# A nanobody against a Companilactobacillus WYL domain protein

The nanobody covers a surface of the Companilactobacillus WYL domain-containing protein built mainly from β-strands, where lysines and tyrosines lie around a glutamate. All structures and binding outcomes here come from computational prediction, not measurement.

Target sequence: MQKIQNDYEKNYHDIKFECTLTKLGVELFYKNNYPNMYLKKVNKVYYLYGGYNQEEFDYMVQYLITLGNNVKINYPQELKDAYLAELKRIIAQY

Starting nanobody: QVQLVESGGGLVQAGGSLRLSCAASGITIRRLTMAWYRQDPGKQRALVARIYDNGFPLYDDSVKGRFTISRDNAKNTVHLQMNSLKPEDTAVYYCNADDDDVDEDYWGQGTQVTVSS

The two are predicted to dock like this:
Amino acid sequence: MQKIQNDYEKNYHDIKFECTLTKLGVELFYKNNYPNMYLKKVNKVYYLYGGYNQEEFDYMVQYLITLGNNVKINYPQELKDAYLAELKRIIAQY
Amino acid sequence: QVQLVESGGGLVQAGGSLRLSCAASGITIRRLTMAWYRQDPGKQRALVARIYDNGFPLYDDSVKGRFTISRDNAKNTVHLQMNSLKPEDTAVYYCNADDDDVDEDYWGQGTQVTVSS
């Protein structure tokens, strides 16, 4: 765990993402944040942005699911597609 | 008075390169989020690339790998290196600066980029 976290912080966040958050989404992020993610307000809109690597991809999708309807994925398309596919799988349980 | 002035646009053949520059005056860009937008006739401006105040760049999927945004806080400038240009990249390109501290947004006058086949 510590070694993976140290490598994570040093070298391995080359896939860039950006999401729009609701105000509640910002509060949820502060309660349970994820490494290499940053918040900035741009043109009165809250953006969550940062980097991840391919090994983190599934964890990244699951984290964004925890934000519920308080997140909109802007980039990259691959992340958006995976997030939507996970929502479809969740819906299929009912 | 805050002013953003774009330069570097022009006519180029497909496959070519251009480097857009945006010079800011009346404001220091160090703490600002800077961006390049494009506008096609009859459409709203669309994000091409953004660079956050911490230097983190973000690209629209259509330009990723071909365009590079950069900032030079010492010279108070932002650049967009545009490589492997396609006719679809033809548009007016605008520099944008956002000051979160005062909820202000600034725009340049735009520079035309035309890519011929």

Numbering is sequential along each chain, rather than following an antibody scheme. Every mutation is in the binder. Each variant is made from, and compared with, the best design so far, called the working design.

## 1. Y52A and F56E

In CDR2, Tyr52 hydrogen-bonds to target Glu18 and rests against Lys40 and Tyr49, while Phe56 covers target Lys16, Tyr49 and Gly50. The variant ranks far lower, with no reliable pose. Removing both rings probably strips away too much packing.

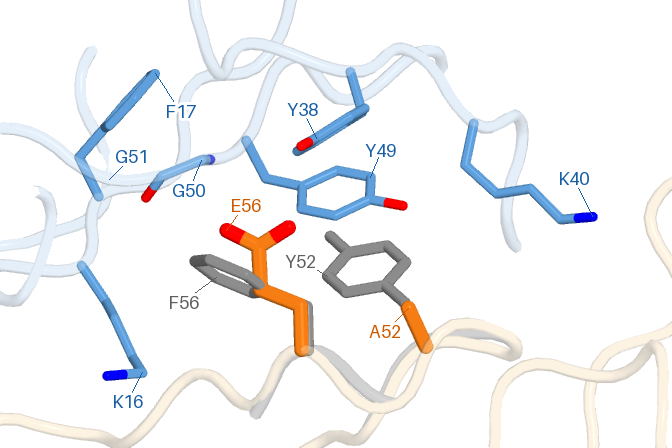
Y52A and F56E overlaid on the earlier pose near Lys16, Lys40 and Tyr49, with old side chains gray, new ones orange and target residues blue. The close-ups each come from a single predicted structure, whose polar contacts are dashed; the description keeps to bonds found in a majority of the models.

## 2. Y52F and N54D

Tyr52 loses the hydroxyl that reaches target Glu18, and Asn54, hydrogen-bonded to target Tyr49, becomes acidic. This pair ranks much lower and cannot be placed confidently. Either the lost bond or the added charge could be responsible.

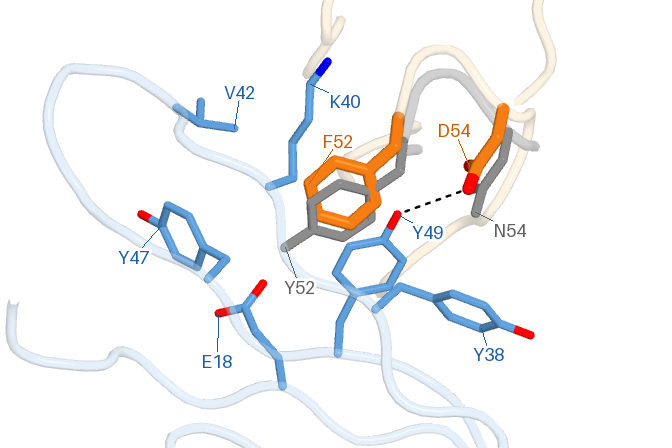
Y52F and N54D with target Glu18, Lys40 and Tyr49.

## 3. L58H

Leu58 in CDR2 lies against target Lys16, Phe17, Glu18 and Tyr75. Histidine alone sends the ranking far lower, and the pose becomes uncertain. A flat, polar ring seems a poor substitute for an aliphatic side chain here.

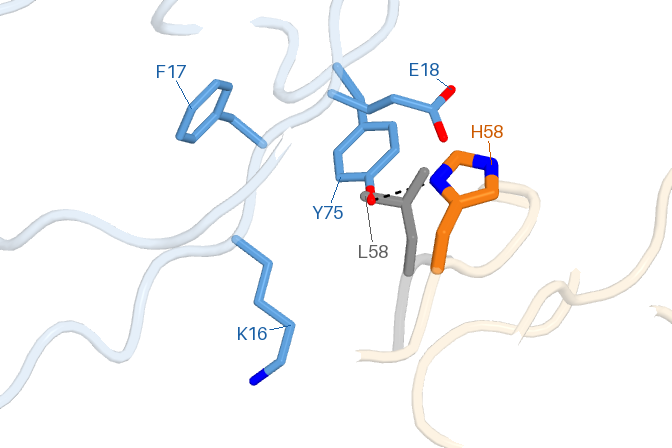
L58H with target Lys16, Phe17, Glu18 and Tyr75.

## 4. Y59M and D105Q

Tyr59 in CDR2 only grazes target Tyr75, as Asp105 in CDR3 does target Asn43. The variant ranks higher and becomes the working design. Met59 stays peripheral, but Gln105 settles against Asn43, and binder Asp100 gains contact with target Lys40. Glutamine's longer reach may help, though the two mutations share the credit.

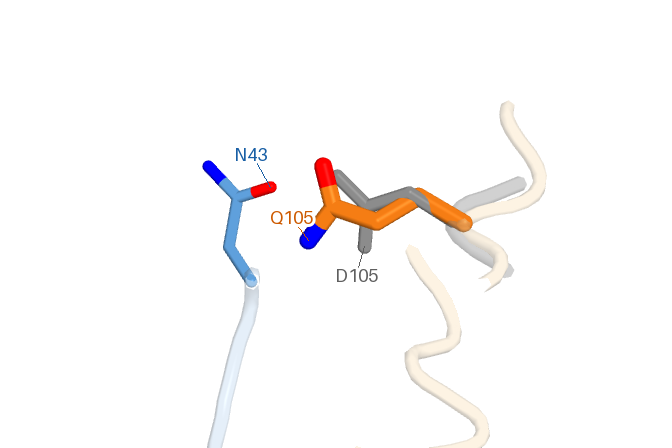
D105Q with target Asn43.

## 5. F56I

Isoleucine replaces the ring that covers target Lys16, Tyr49 and Gly50. The result ranks higher, and the mutation is carried forward. Ile56 keeps Tyr49 and picks up target Tyr38, giving up Lys16 and Gly50; binder Pro57 also eases away from Lys16. A compact, branched hydrophobe apparently fits well against the two tyrosines.

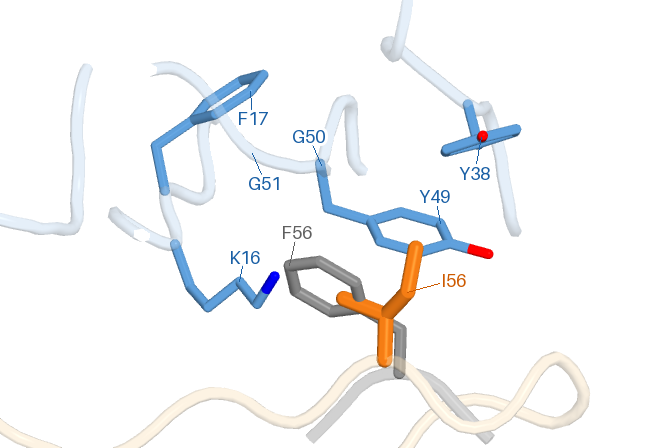
F56I with target Lys16, Tyr38, Tyr49 and Gly50.

## 6. N54Y and D98Q

Asn54 touches and hydrogen-bonds to target Tyr49. Asp98 in CDR3 sits against target Val42 and bonds to the Asn43 backbone. With both changed, the design ranks far lower and has no dependable pose. Longer side chains may be unable to form these close-range bonds.

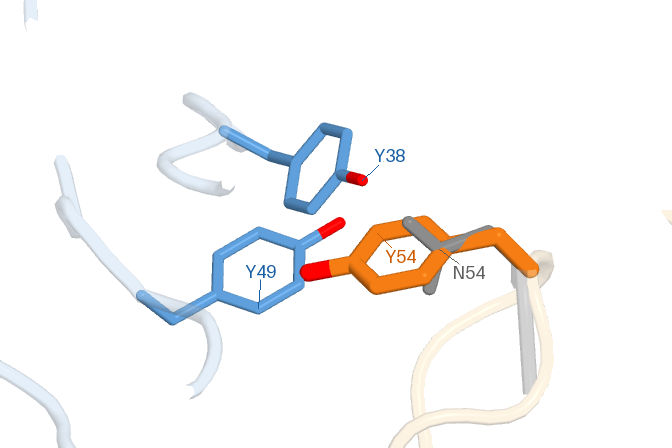
N54Y overlaid on the earlier pose, near target Tyr38 and Tyr49.

## 7. R31Q

Arg31 in CDR1 makes only glancing contact with target Lys40. The variant ranks about level and is not adopted. Gln31 is just as marginal, suggesting that this side chain contributes little.

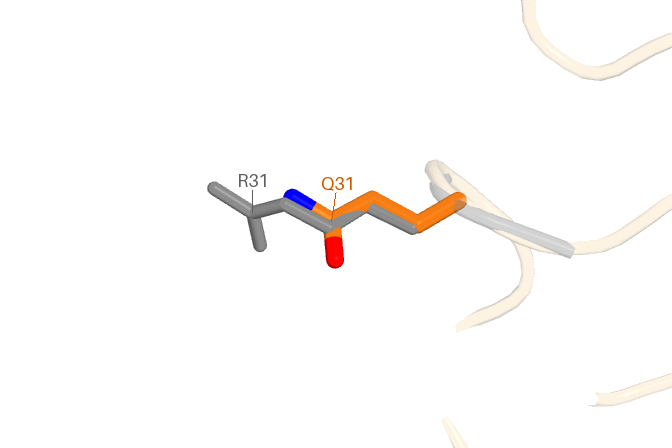
R31Q, with no target residue near enough to draw.

## 8. Y52F and Q105D

Tyr52 again gives up its hydroxyl beside target Glu18, while Gln105, which rests on target Asn43, reverts to aspartate. Together they rank lower. Phe52 keeps target Lys40 and Tyr49 but loses the hydrogen bond, and Asp105 scarcely reaches Asn43. Either loss may outweigh a new bond from binder Arg31's backbone to Lys40.

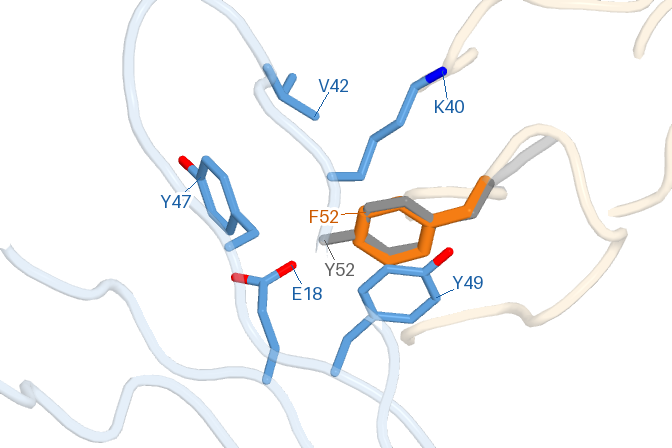
Y52F with target Glu18, Lys40 and Tyr49.

## 9. Y52D and P57W

Aspartate replaces the ring contacting target Glu18, Lys40 and Tyr49, and tryptophan replaces Pro57, which skims target Lys16. The ranking is far lower, with no convincing pose. An acid beside Glu18 is plausibly repelled, and losing proline may also loosen CDR2.

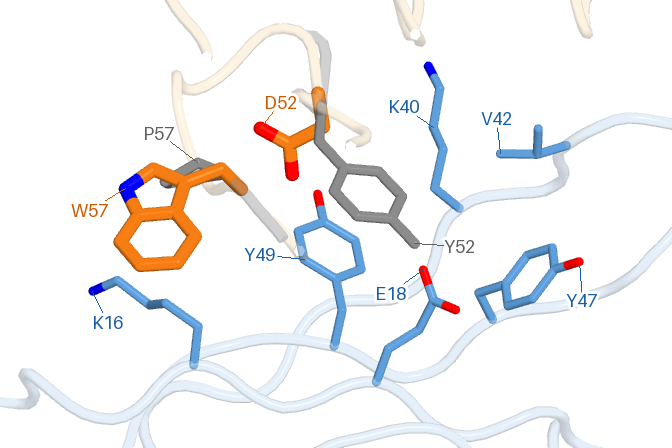
Y52D and P57W overlaid on the earlier pose, near target Lys16, Glu18 and Tyr49.

## 10. Y52H

Histidine alone takes over Tyr52's place against target Glu18, Lys40 and Tyr49. It ranks much lower, and the complex is no longer predicted with confidence. The smaller, more polar ring probably cannot supply the same packing.

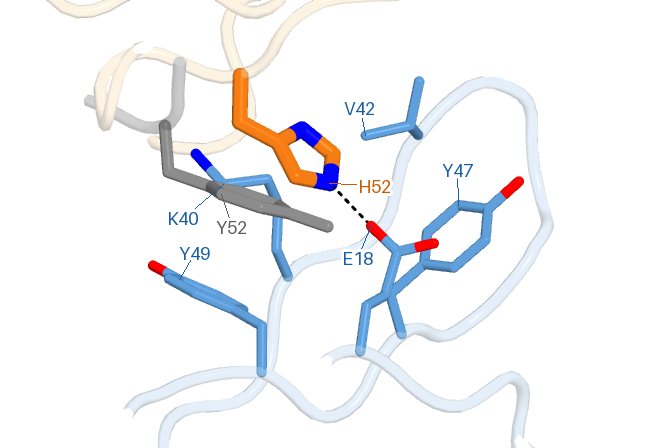
Y52H with target Glu18, Lys40 and Tyr49.

## 11. R50E and Q105T

Arg50 in CDR2 forms a salt bridge with target Glu18, and Gln105 touches target Asn43. This variant ranks far lower and lacks a trustworthy pose. The charge reversal is the likelier cause, since it would set two acids face to face.

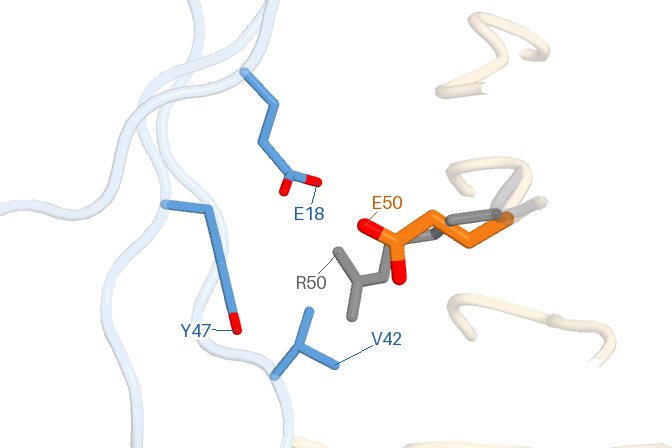
R50E overlaid on the earlier pose, near target Glu18, Val42 and Tyr47.

## 12. R50S and L58I

Serine replaces the arginine paired with target Glu18, and Leu58, against target Lys16, Phe17, Glu18 and Tyr75, becomes its isomer. The pair ranks far lower, with its placement unresolved. Losing the salt bridge looks more disruptive than reshaping a hydrophobe, though neither is tested alone.

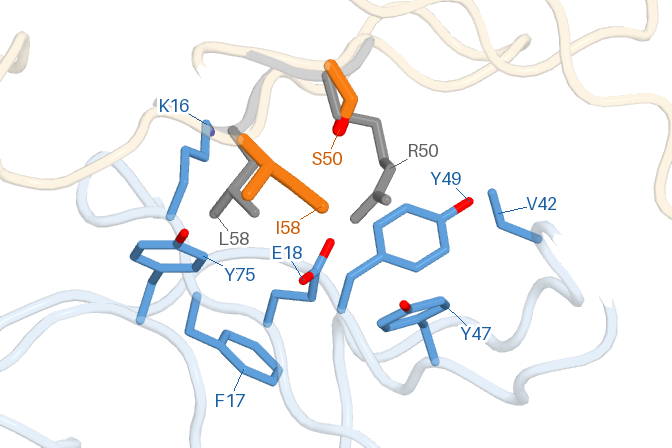
R50S and L58I overlaid on the earlier pose, near target Phe17, Glu18 and Tyr75.

## 13. L58K and D98V

Lysine enters Leu58's site by target Phe17 and Tyr75, while valine replaces Asp98, which bonds to the backbone of target Asn43. The design ranks much lower, and no reliable pose emerges. A charge near target Lys16 and a lost hydrogen bond could both contribute.

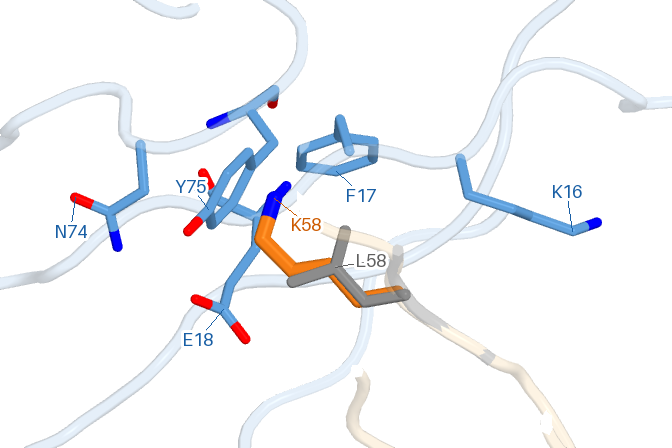
L58K overlaid on the earlier pose, near target Lys16, Phe17 and Tyr75.

## 14. Y52F and L58I

Two residues that contact target Glu18 change together: Tyr52, which hydrogen-bonds to it, and Leu58, which lies against it. The combination ranks higher and becomes the working design.

Phe52 loses the bond but adds target Tyr47 to Lys40 and Tyr49, while Ile58 keeps all of leucine's partners. Binder Arg50 also reaches Tyr47, framework Leu47 rests on target Tyr75, and Arg31's backbone bonds to Lys40. Closer packing seems to compensate for the hydroxyl. Both mutations appeared earlier in lower-ranking pairs, so their effect likely depends on what accompanies them.

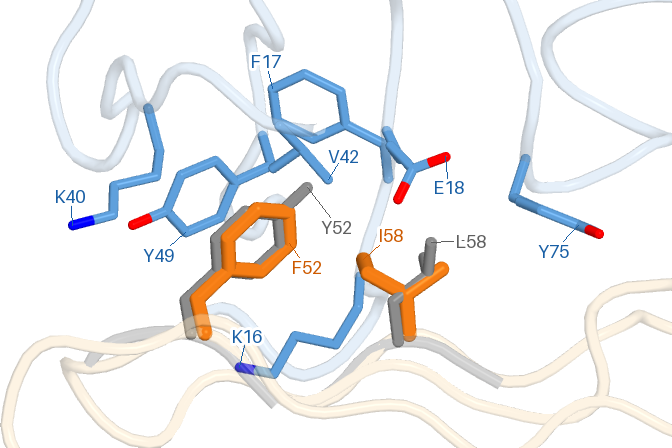
Y52F and L58I with target Phe17, Glu18, Lys40, Tyr49 and Tyr75.

## 15. R50W and F52I

Arg50 pairs with target Glu18 and touches target Tyr47; Phe52 contacts target Lys40, Tyr47 and Tyr49. Replacing both ranks far lower. The nanobody docks differently, with Trp50 on target Val26, Lys40, Lys41 and Tyr46, and Ile52 on target Lys23. Without the salt bridge and ring, the original orientation presumably loses its anchor.

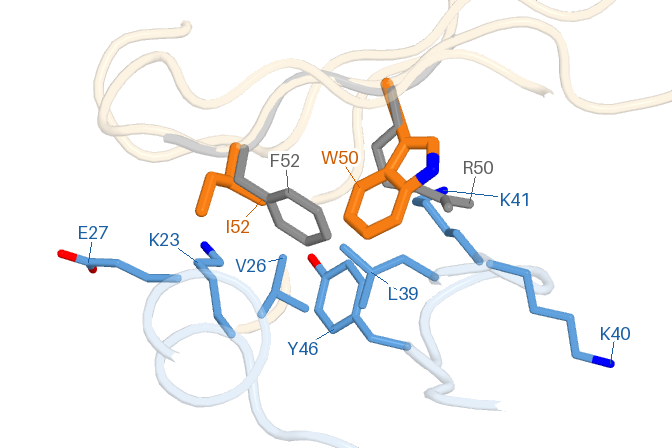
R50W and F52I, with the old binder overlaid on the new pose, near target Lys23, Val26 and Tyr46.

## 16. P57E and M59W

Pro57 and Met59 merely brush target Lys16 and Tyr75, respectively. The variant ranks lower. Both new side chains remain marginal, yet binder Arg50 and Phe52 lose contact with target Tyr47, hinting at an indirect shift in CDR2.

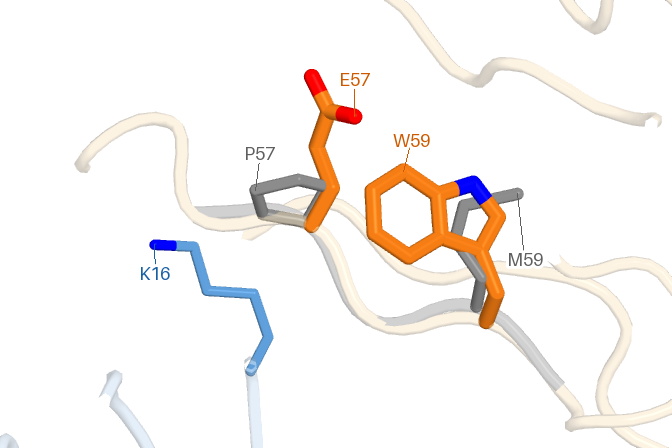
P57E and M59W with target Lys16.

## 17. I58R

Ile58 sits against target Lys16, Phe17, Glu18 and Tyr75. Arginine here ranks far lower. It retains only Tyr75, which loses its contacts with binder Leu47 and Asp60, although Phe52 gains target Val42. The long, charged side chain seems to pry the framework away from the target.

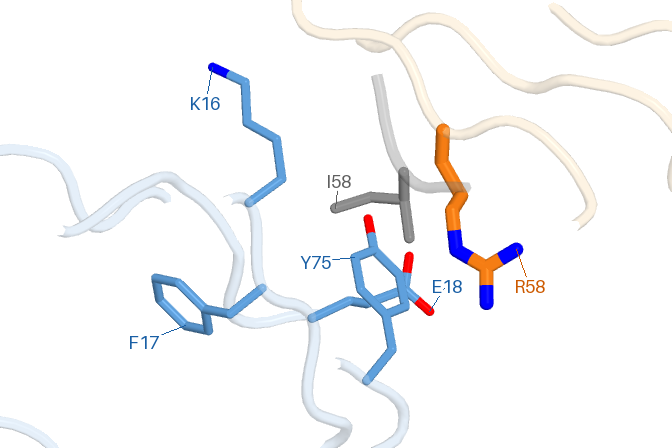
I58R with target Lys16, Phe17, Glu18 and Tyr75.

## 18. R31Q and R50Y

Arg31 bonds to target Lys40 through its backbone, and Arg50 engages target Glu18 and Tyr47. The pair ranks much lower, without a credible pose. Since R31Q alone made little difference in an earlier design, losing Arg50 is the probable cause.

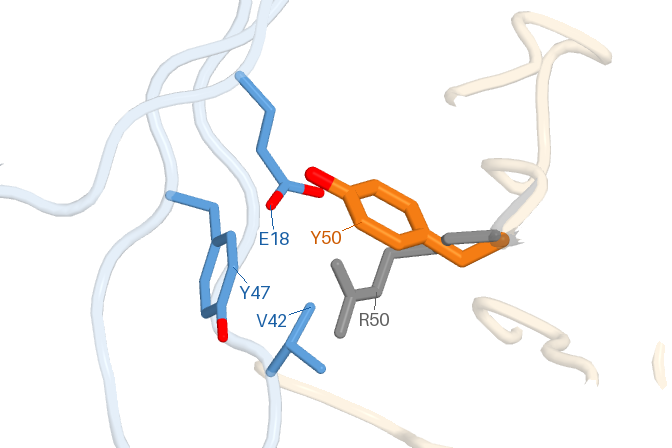
R50Y overlaid on the earlier pose, near target Glu18, Val42 and Tyr47.

## The resulting design

Variant 14 is the best overall, carrying Y52F, F56I, L58I, Y59M and D105Q. It ranks far higher than the starting nanobody, and its interface is predicted with confidence.

Final sequence: QVQLVESGGGLVQAGGSLRLSCAASGITIRRLTMAWYRQDPGKQRALVARIFDNGIPIMDDSVKGRFTISRDNAKNTVHLQMNSLKPEDTAVYYCNADDDDVDEQYWGQGTQVTVSS

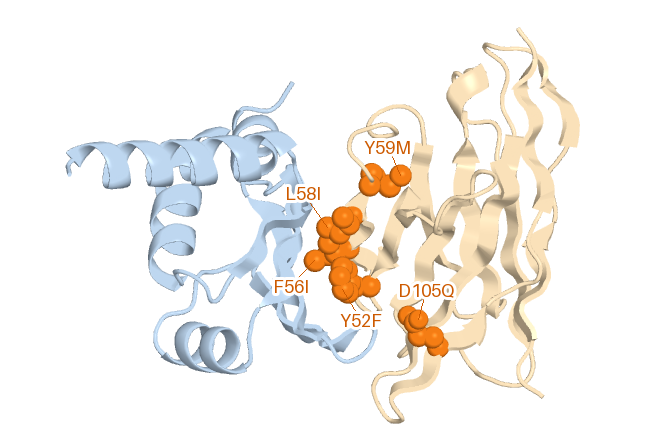
The whole final complex, with the target pale blue, the binder pale orange and side chains that differ from the start as orange spheres.

## What this target wants from a binder

The predictions favor an interface centered on CDR2. Arg50 supplies a positive partner for target Glu18, and every variant replacing it ranks far lower, though always alongside a second mutation. Position 52 suits a six-membered aromatic ring against target Lys40 and Tyr49, with the hydroxyl dispensable in combination with Ile58. Isoleucine suits position 56 beside target Tyr38 and Tyr49, and position 58 favors leucine or isoleucine by target Phe17 and Tyr75.

Around this core, the modelled interface uses binder Asp53, Asp100 and Asp103 to pair with target Lys40 and Lys41. Binder Asn54 bonds to target Tyr49, Asp98 and Gln105 meet target Asn43, and framework Leu47, Asp60 and Asp61 hold target Tyr75 and Gln77.

The predictions argue against removing the positive charge at 50, putting small or polar replacements at 52, or placing histidine or a basic side chain at 58. Paired mutations also suggest caution at 54, 57 and 98.